Side-chain swaps in a minibinder against an Mth938-like domain-containing protein

The target was a bacterial Mth938-like domain-containing protein, and the site lay where a short helical stretch met a loop and a strand. The binder was a helical miniprotein of 65 residues. All structures and binding effects described here were computed, not measured.

Target sequence: MATLELDENQAGYQIRAFKPGLIQVNDITFTQSIIISPDQLIENWAPQTAAALSAHALQLAVALKPDILLIGTGATHVFLPVEIYGELINQGIGVEIMDTSAACRTYNVLSAENRRVVAALIIQ

Starting binder sequence: SAREAFKRELSAAVRELAKPNLSPLFSLEELRTGQEVYKKYLGPVRFSDMLAVVFEVKREEIAAQ

Backbone model:
């Protein structure tokens, strides 16, 4: 797992394409799940399917200090056990849960706003 | 409307859960109940709409004390 960063002279991370098994961010293609914000990207995020998600795995996204956390559940929308996200809601994080394609589109729209968006994207 | 039916059903379910143990924090039981109602209205209703209804119901119950 590695963290990529953009310097202040670069445009923010934008998601160019998604299909199950592949996410393109700017000019880089990822084949594993990622966590993304406008200036930081965590590659090789461990959960590759929604069934592998845990509250612990989401702590990496919390470390990026989201105002809004988008959780992309993969190829289809998956209803997560409430234990996975409940504490985050009580910390005041604006949690949204949707399939990964919708999360990618929502991330691109929100990434330019004053509120900090982080997207935790399950690739499968 | 589907949104009105959702709000009515969810508000009723959450209000009964919140009364005995009012708290500004969401309980797992409230979230679980909210998610079950939200499943019935997937499409016209978003996940954040479910959270907003739960929050509003709890705010109303706290104010009524």
């Amino acid at each position: 797992m590695a963290t990529l960063e953009l310097d202040e002279n670069q445009a923010g991370y934008q998601i160019r394409a998604f299909k199950p098994g592949l996410i393109q961010v700017n000019d880089i293609t990822f084949t594993q799940s990622i966590i993304i914000s406008p200036d930081q990207l965590i590659e090789n995020w461990a959960p590759q399917t929604a069934a592998a998600l845990s509250a612990h795995a989401l702590q990496l996204a919390v470390a990026l200090k989201p105002d809004i956390l988008l959780i992309g559940t993969g190829a289809t929308h998956v209803f997560l056990p409430v234990e996975i996200y409940g504490e985050l809601i009580n910390q005041g994080i604006g949690v949204e849960i949707m399939d990964t394609s919708a999360a990618c589109r929502t991330y691109n729209v929100l990434s330019a706003e004053n509120r900090r968006v982080v997207a935790a994207l399950i690739i499968q | 409307s589907a949104r009105e039916a959702f709000k009515r059903e969810l508000s009723a379910a959450v209000r009964e859960l919140a009364k005995p143990n009012l708290s500004p924090l969401f309980s797992l039981e409230e979230l679980r109940t909210g998610q079950e109602v939200y499943k019935k209205y997937l499409g016209p209703v978003r996940f954040s709409d479910m959270l907003a209804v739960v929050f509003e119901v709890k705010r109303e119950e706290i104010a009524a004390q």

The site comprised target residues H77, F79 and L80 in the loop, V82, E83, Y85, G86, I89 and N90 in the helical stretch, and V95, E96 and I97 in the strand. Throughout, residues numbered 77 and above belong to the target, and lower numbers to the binder. The starting binder met the site with its second and third helices and the loops flanking helix 2. Each trial applied swaps to the parent, meaning the best design up to that point.

Trial 1. Following L25Q, F26H and K39R, predicted affinity turned out far lower, and the starting design remained the parent. Loop residue Q25 still lay against N90, and R39 in helix 2 against F79. H26 kept the backbone hydrogen bond to N90 but lost the phenyl ring's packing on I89, which F55 now touched. A smaller, polar ring plausibly covered this aliphatic side chain less well.

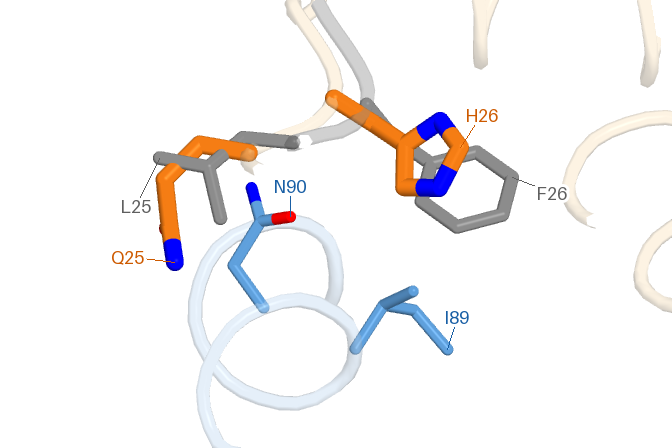
F26H and L25Q beside target I89 and N90, with old side chains in gray, new ones in orange and target residues in blue. Throughout, dashed lines are the polar contacts of just the one model drawn; the text goes by what most predictions agree on, which may be fewer bonds.

Trial 2. Benchmarked against the parent, the K7R/L42Y variant ranked higher for predicted binding and became the new parent. Position 7, in helix 1, made no lasting target contact. In the loop after helix 2, L42 had touched only F79, whereas Y42 also reached H77, suggesting that the broader aromatic surface helped. Q35 shifted its packing from F79 to V82, and S48 lost its hydrogen bond to E96.

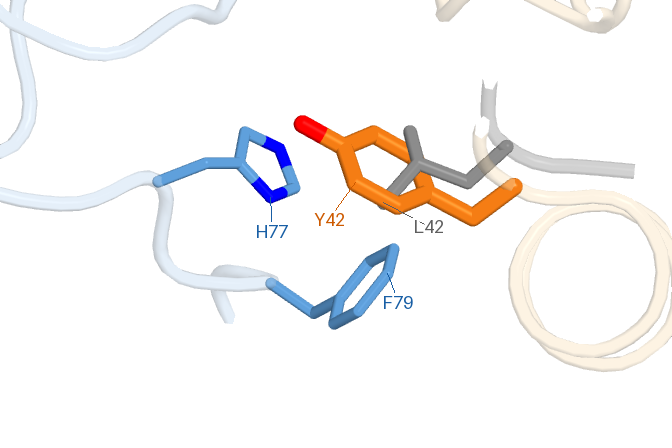
L42Y with target H77 and F79.

Trial 3. Carrying Y42G and A52L, the binder formed a modelled interaction far weaker than the parent's. Glycine, having no side chain, gave up both H77 and F79 and may have loosened the loop. Position 52 in helix 3 stayed clear of the target. Q35 regained F79, while F47 lost contact with E96.

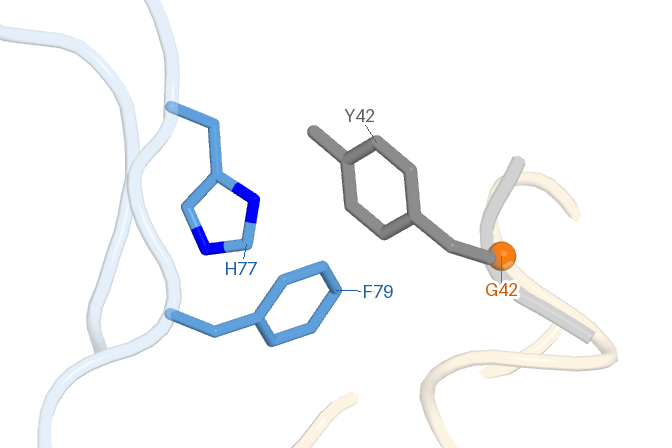
Y42G near target H77 and F79.

Trial 4. The L31F/R32H variant was predicted to engage the target far less strongly than the parent did. No reliable binding mode emerged. In the parent, both helix 2 residues rested on V82, and R32 formed a salt bridge with E83. Histidine is shorter than arginine and mostly neutral, and phenylalanine may have crowded the helical face, so either swap could have been responsible.

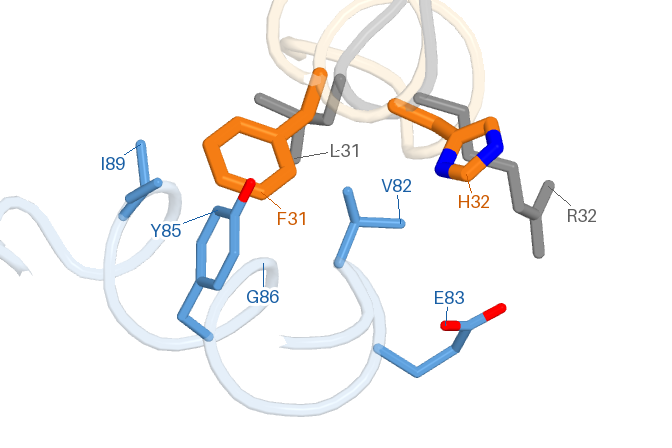
L31F and R32H overlaid on the parent's pose, with target V82, E83, Y85, G86 and I89.

Trial 5. With L25E, L51M and I62L, computed affinity came out higher, and this variant became the parent. E25 kept the contact with N90, M51 in helix 3 kept that with I89, and position 62 remained off the interface. Elsewhere, L31 gained packing on G86 and Y38 a hydrogen bond to H77. Flexible methionine may have let the helices settle closer, but no single swap could be credited.

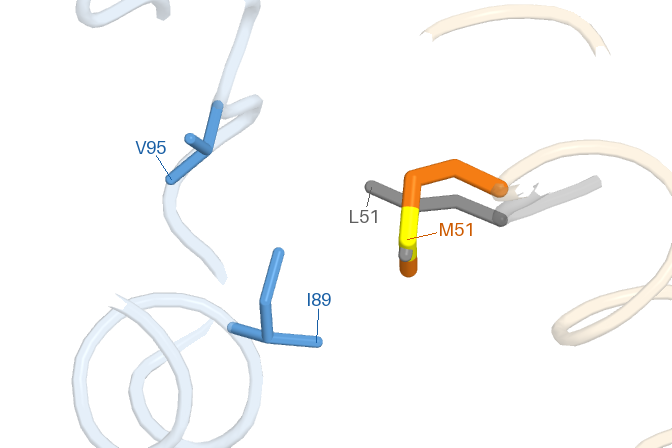
L51M with target I89 and V95.

Trial 6. Set against the parent, the R32E/Y42R variant ranked far lower for predicted binding. Its position on the target was uncertain. R32E replaced the salt-bridge partner of E83 with a like charge, which would be expected to repel it. Y42R put a charged group where an aromatic ring had covered H77 and F79.

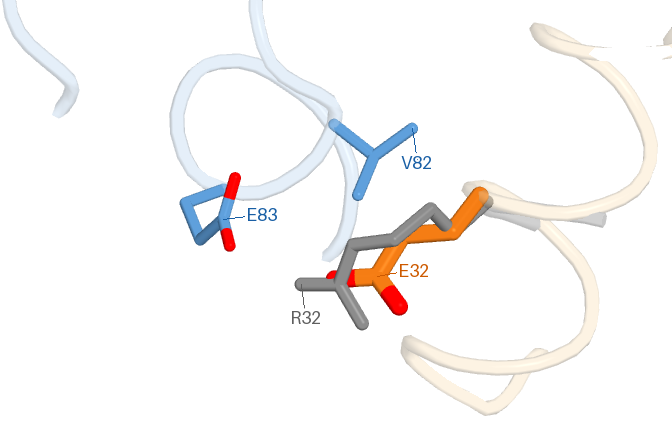
R32E superimposed on the parent's pose, beside target V82 and E83.

Trial 7. Bearing E25H, Q35Y and Y42N, the binder made a far weaker predicted interaction than the parent. H25 still touched N90, while N42 retained F79 but not H77. In helix 2, Y35 spread over F79, L80, V82 and Y85 and kept the hydrogen bond to the L80 backbone, but lost glutamine's bond to Y85. L31 moved from V82 to I89, and L28 left E83, suggesting that the bulky ring displaced the helix.

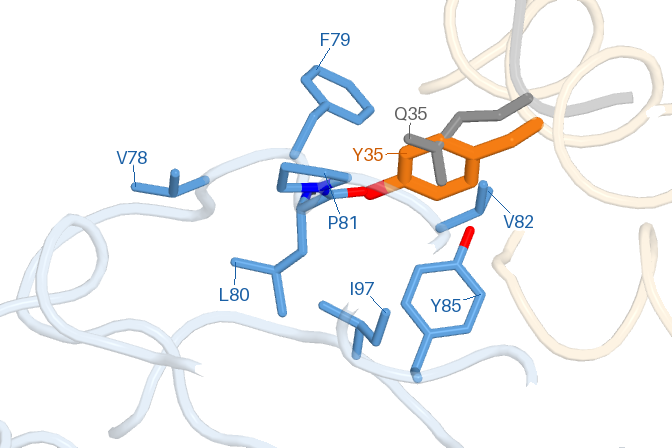
Q35Y among target F79, L80, V82, Y85 and their neighbors.

Trial 8. The Y38S/F47H variant bound far less strongly than the parent in the prediction. It could not be placed with confidence. Y38 in helix 2 had packed on F79 and hydrogen-bonded to H77, a span that serine would struggle to cover. F47 in helix 3 had lain across Y85, V95, E96 and I97, a largely nonpolar patch probably less suited to histidine.

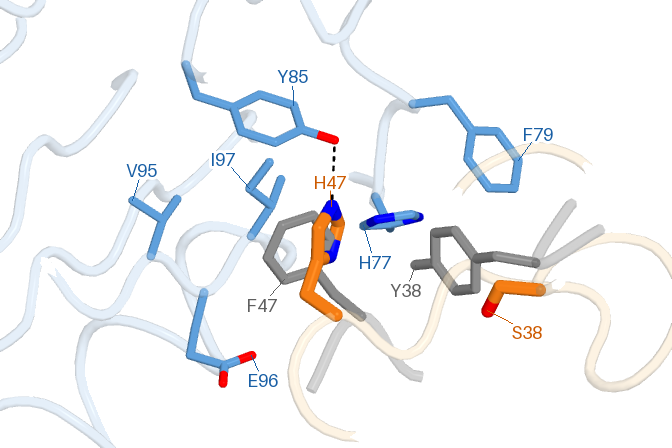
F47H and Y38S with target H77, F79, Y85, V95, E96 and I97.

Trial 9. After E25Q, R32L and Y38H, predicted affinity was far lower. The model gave no dependable arrangement of the two proteins. Leucine at 32 could not pair with the charge of E83, and histidine at 38 offered less reach toward H77 and F79 than tyrosine. Either seemed a likelier cause than the conservative swap beside N90.

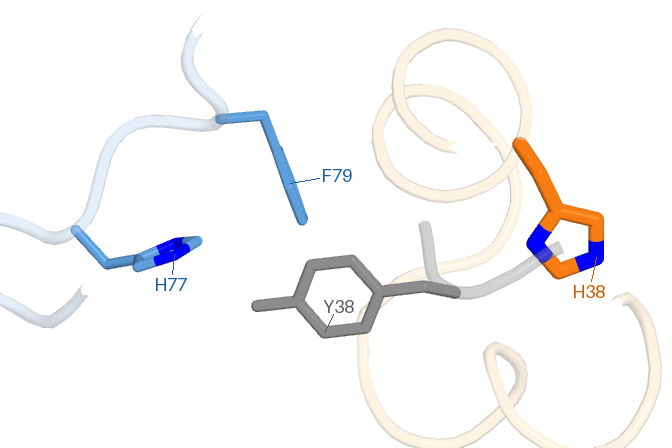
Y38H laid onto the parent's pose, near target H77 and F79.

Trial 10. Compared with the parent, the E25P/Y42S variant ranked far lower for computed binding. P25 stayed against N90, though proline may have constrained its loop. S42 still touched F79 but not H77, and Y38 lost its hydrogen bond to H77, while S48 regained one to E96. A small polar side chain was plausibly a poor partner for the F79 ring.

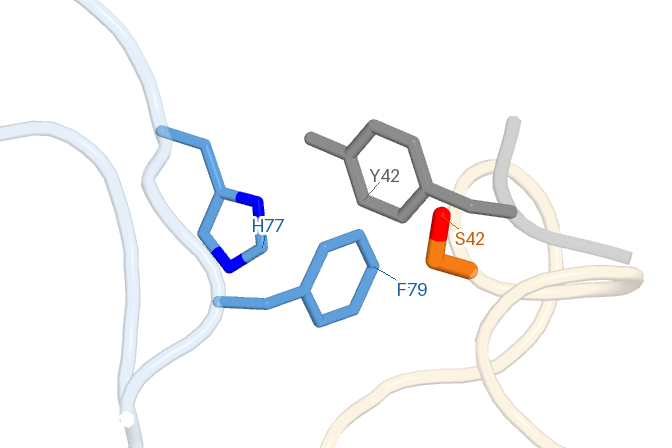
Y42S beside target H77 and F79.

Trial 11. With E25P, F26T and S48G, the modelled interaction was far weaker than the parent's. P25 again touched N90. T26, like histidine earlier, preserved the backbone bond to N90 but lost I89, consistent with a need for a large ring there. In helix 3, G48 made a backbone hydrogen bond to E96, which serine had only grazed. The L28 contact with E83 and the Y38 bond to H77 disappeared.

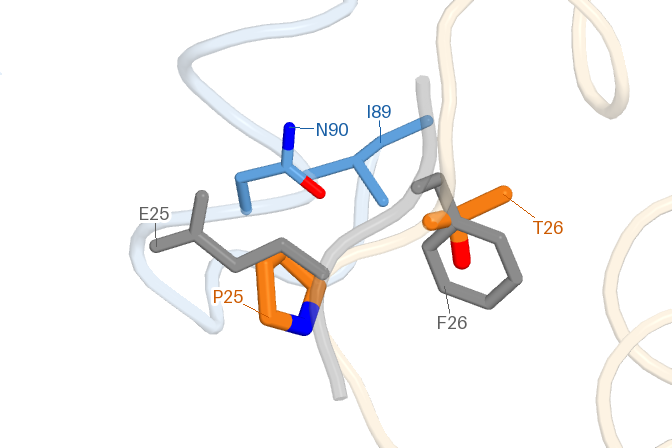
F26T and E25P with target I89 and N90.

Trial 12. The L28F/F47W/S48H variant was predicted to hold the target far less strongly than the parent did. F28 in helix 2 added G86 to its contacts with V82 and E83, and H48 only brushed E96. W47, however, left Y85, V95, E96 and I97 for F79, suggesting that the indole was too large for phenylalanine's place. Q35 also moved from V82 to F79, and the Y38 bond to H77 was lost.

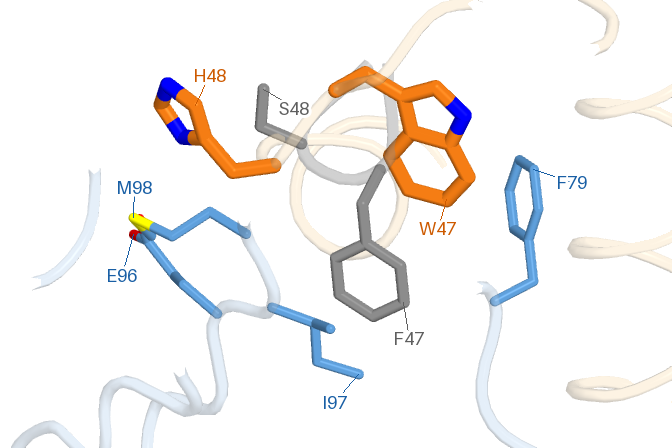
F47W and S48H, with the old binder laid onto the new pose, near target F79, E96, I97 and M98.

Trial 13. Following Y42T and S48N, computed affinity proved far lower. T42 kept F79 and lost H77, against which Y38 now packed without a hydrogen bond. N48 made fuller contact with E96 than serine had. These modest changes did not readily explain so large a drop, although position 42 had again become smaller and polar.

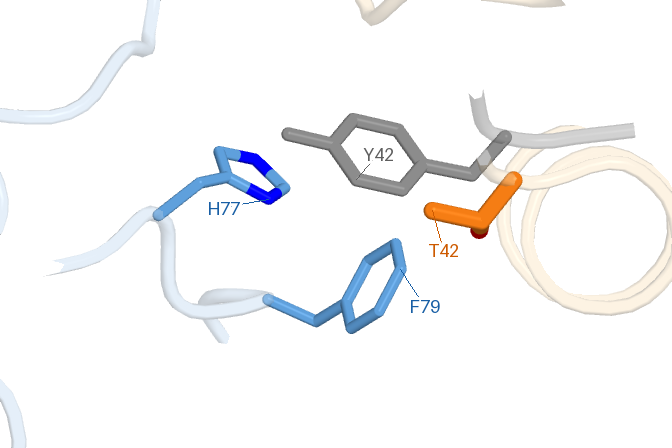
Y42T next to target H77 and F79.

Trial 14. Relative to the parent, the R32W/F47A/M51L variant ranked far lower for predicted binding. No well-defined complex was obtained. Tryptophan removed the charge that paired with E83, and alanine removed the ring that covered Y85 and the strand. M51L merely restored the starting residue against I89 and was probably the mildest swap.

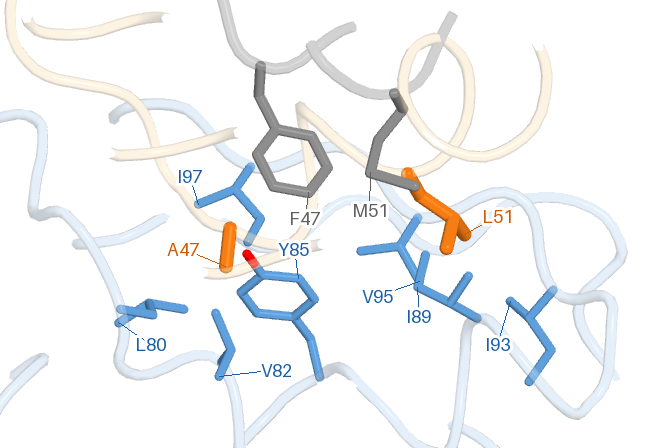
F47A and M51L placed on the parent's pose, with target Y85, I89, V95, I97 and nearby residues.

Trial 15. Carrying E25P, Y42S and V45P, the binder formed a far weaker predicted interaction than the parent. The first two swaps had still given a defined pose in trial 10, but here the placement was unreliable. V45 had made no persistent target contact, so proline may have acted indirectly, by distorting the loop leading to F47.

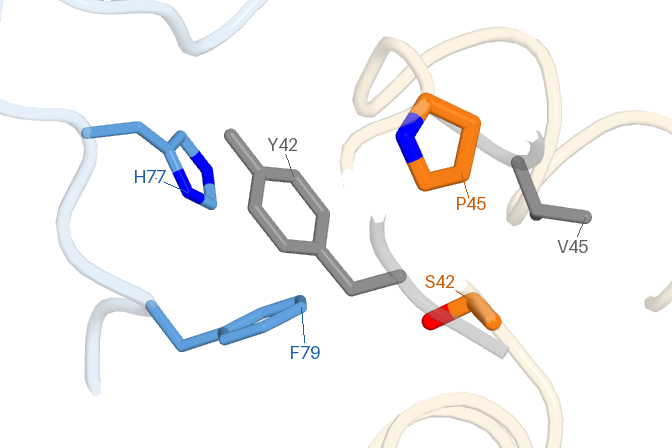
Y42S and V45P near target H77 and F79.

Trial 16. The F26Y/Y38V/Y42K variant engaged the target far less strongly than the parent, according to the model. Y26 preserved both the packing on I89 and the backbone bond to N90. V38 kept F79 but lost H77, K42 made no stable contact, and L31 left G86. The thinner coverage of the target loop was the likelier cause.

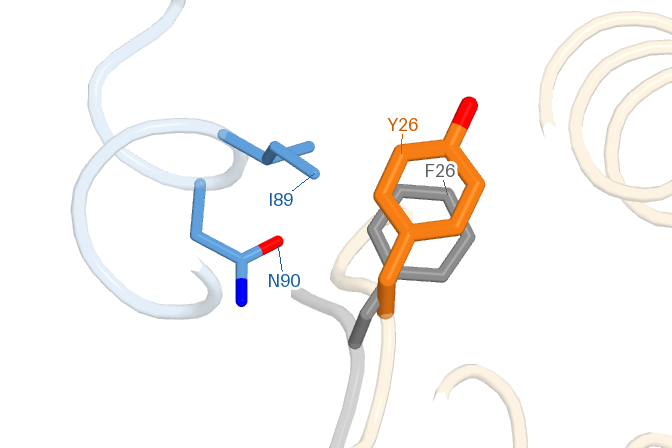
F26Y with target I89 and N90.

Trial 17. Following P20A, Y42A and V54M, predicted affinity turned out higher, and the variant became the parent. A42 touched only F79, and Y38 packed on H77 instead of hydrogen-bonding to it, so neither that bond nor a ring at 42 was essential. Much the same contacts had appeared in trial 13, so they did not explain the gain. Alanine's nonpolar methyl may have suited F79, or A20 in helix 1 and M54 in helix 3, both off the interface, may have improved the fold.

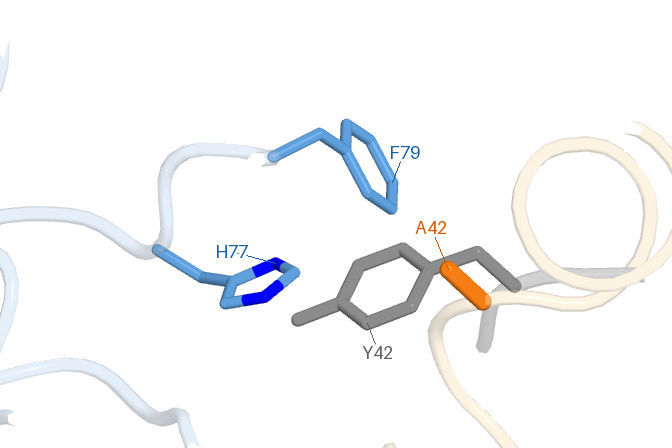
Y42A beside target H77 and F79.

Trial 18. Benchmarked against the parent, the F26H/Q35M/K39Y variant ranked far lower for predicted binding. Its binding mode was unresolved. Methionine could not reproduce the hydrogen bonds of Q35 to the L80 backbone and Y85. Histidine at 26 had previously failed to cover I89, and the effect of replacing K39 with a ring against F79 could not be separated.

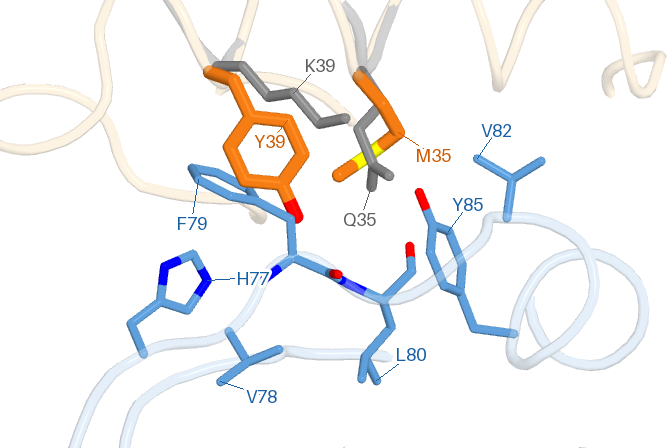
Q35M and K39Y overlaid on the parent's pose, with target H77, F79, L80, V82 and Y85.

The best design came from trial 17 and carried K7R, P20A, L25E, Y42A, L51M, V54M and I62L. Its predicted binding was far better than that of the starting design, and its interface was modelled with confidence.

Final binder sequence: SAREAFRRELSAAVRELAKANLSPEFSLEELRTGQEVYKKYAGPVRFSDMMAVMFEVKREELAAQ

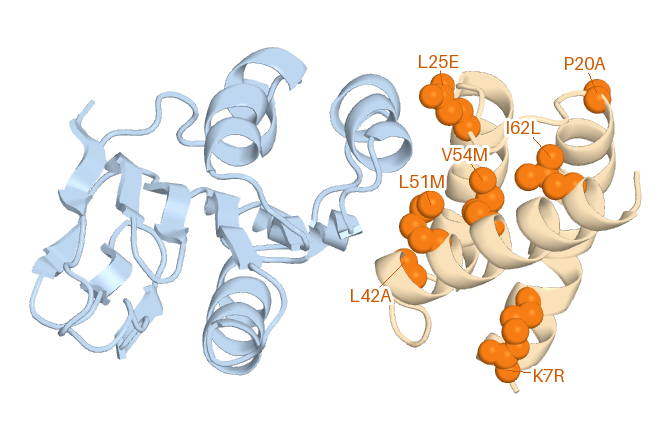
The final complex, with the target in pale blue, the binder in pale orange and side chains that differ from the start as orange spheres.

Because swaps always came in groups, the preferences at individual positions were inferences. The predictions favored a binder that covered the target's exposed nonpolar side chains: F26 and M51 on I89, L28 and L31 on V82, and F47 across Y85 and the strand. They also favored polar partners placed alongside, with R32 paired to E83, Q35 bonded to the L80 backbone and Y85, and the backbone of residue 26 bonded to N90, next to E25. At the target loop, they favored Y38 against H77 and F79, with the long side chain of K39 and an alanine, tyrosine or leucine at 42 also on F79.

The predictions disfavored variants that removed the positive charge at 32, replaced the amide at 35, shortened Y38, or made F47 smaller, larger or more polar. They also disfavored those with histidine or threonine at 26, proline at 25 or 45, or glycine or a small polar or basic residue at 42.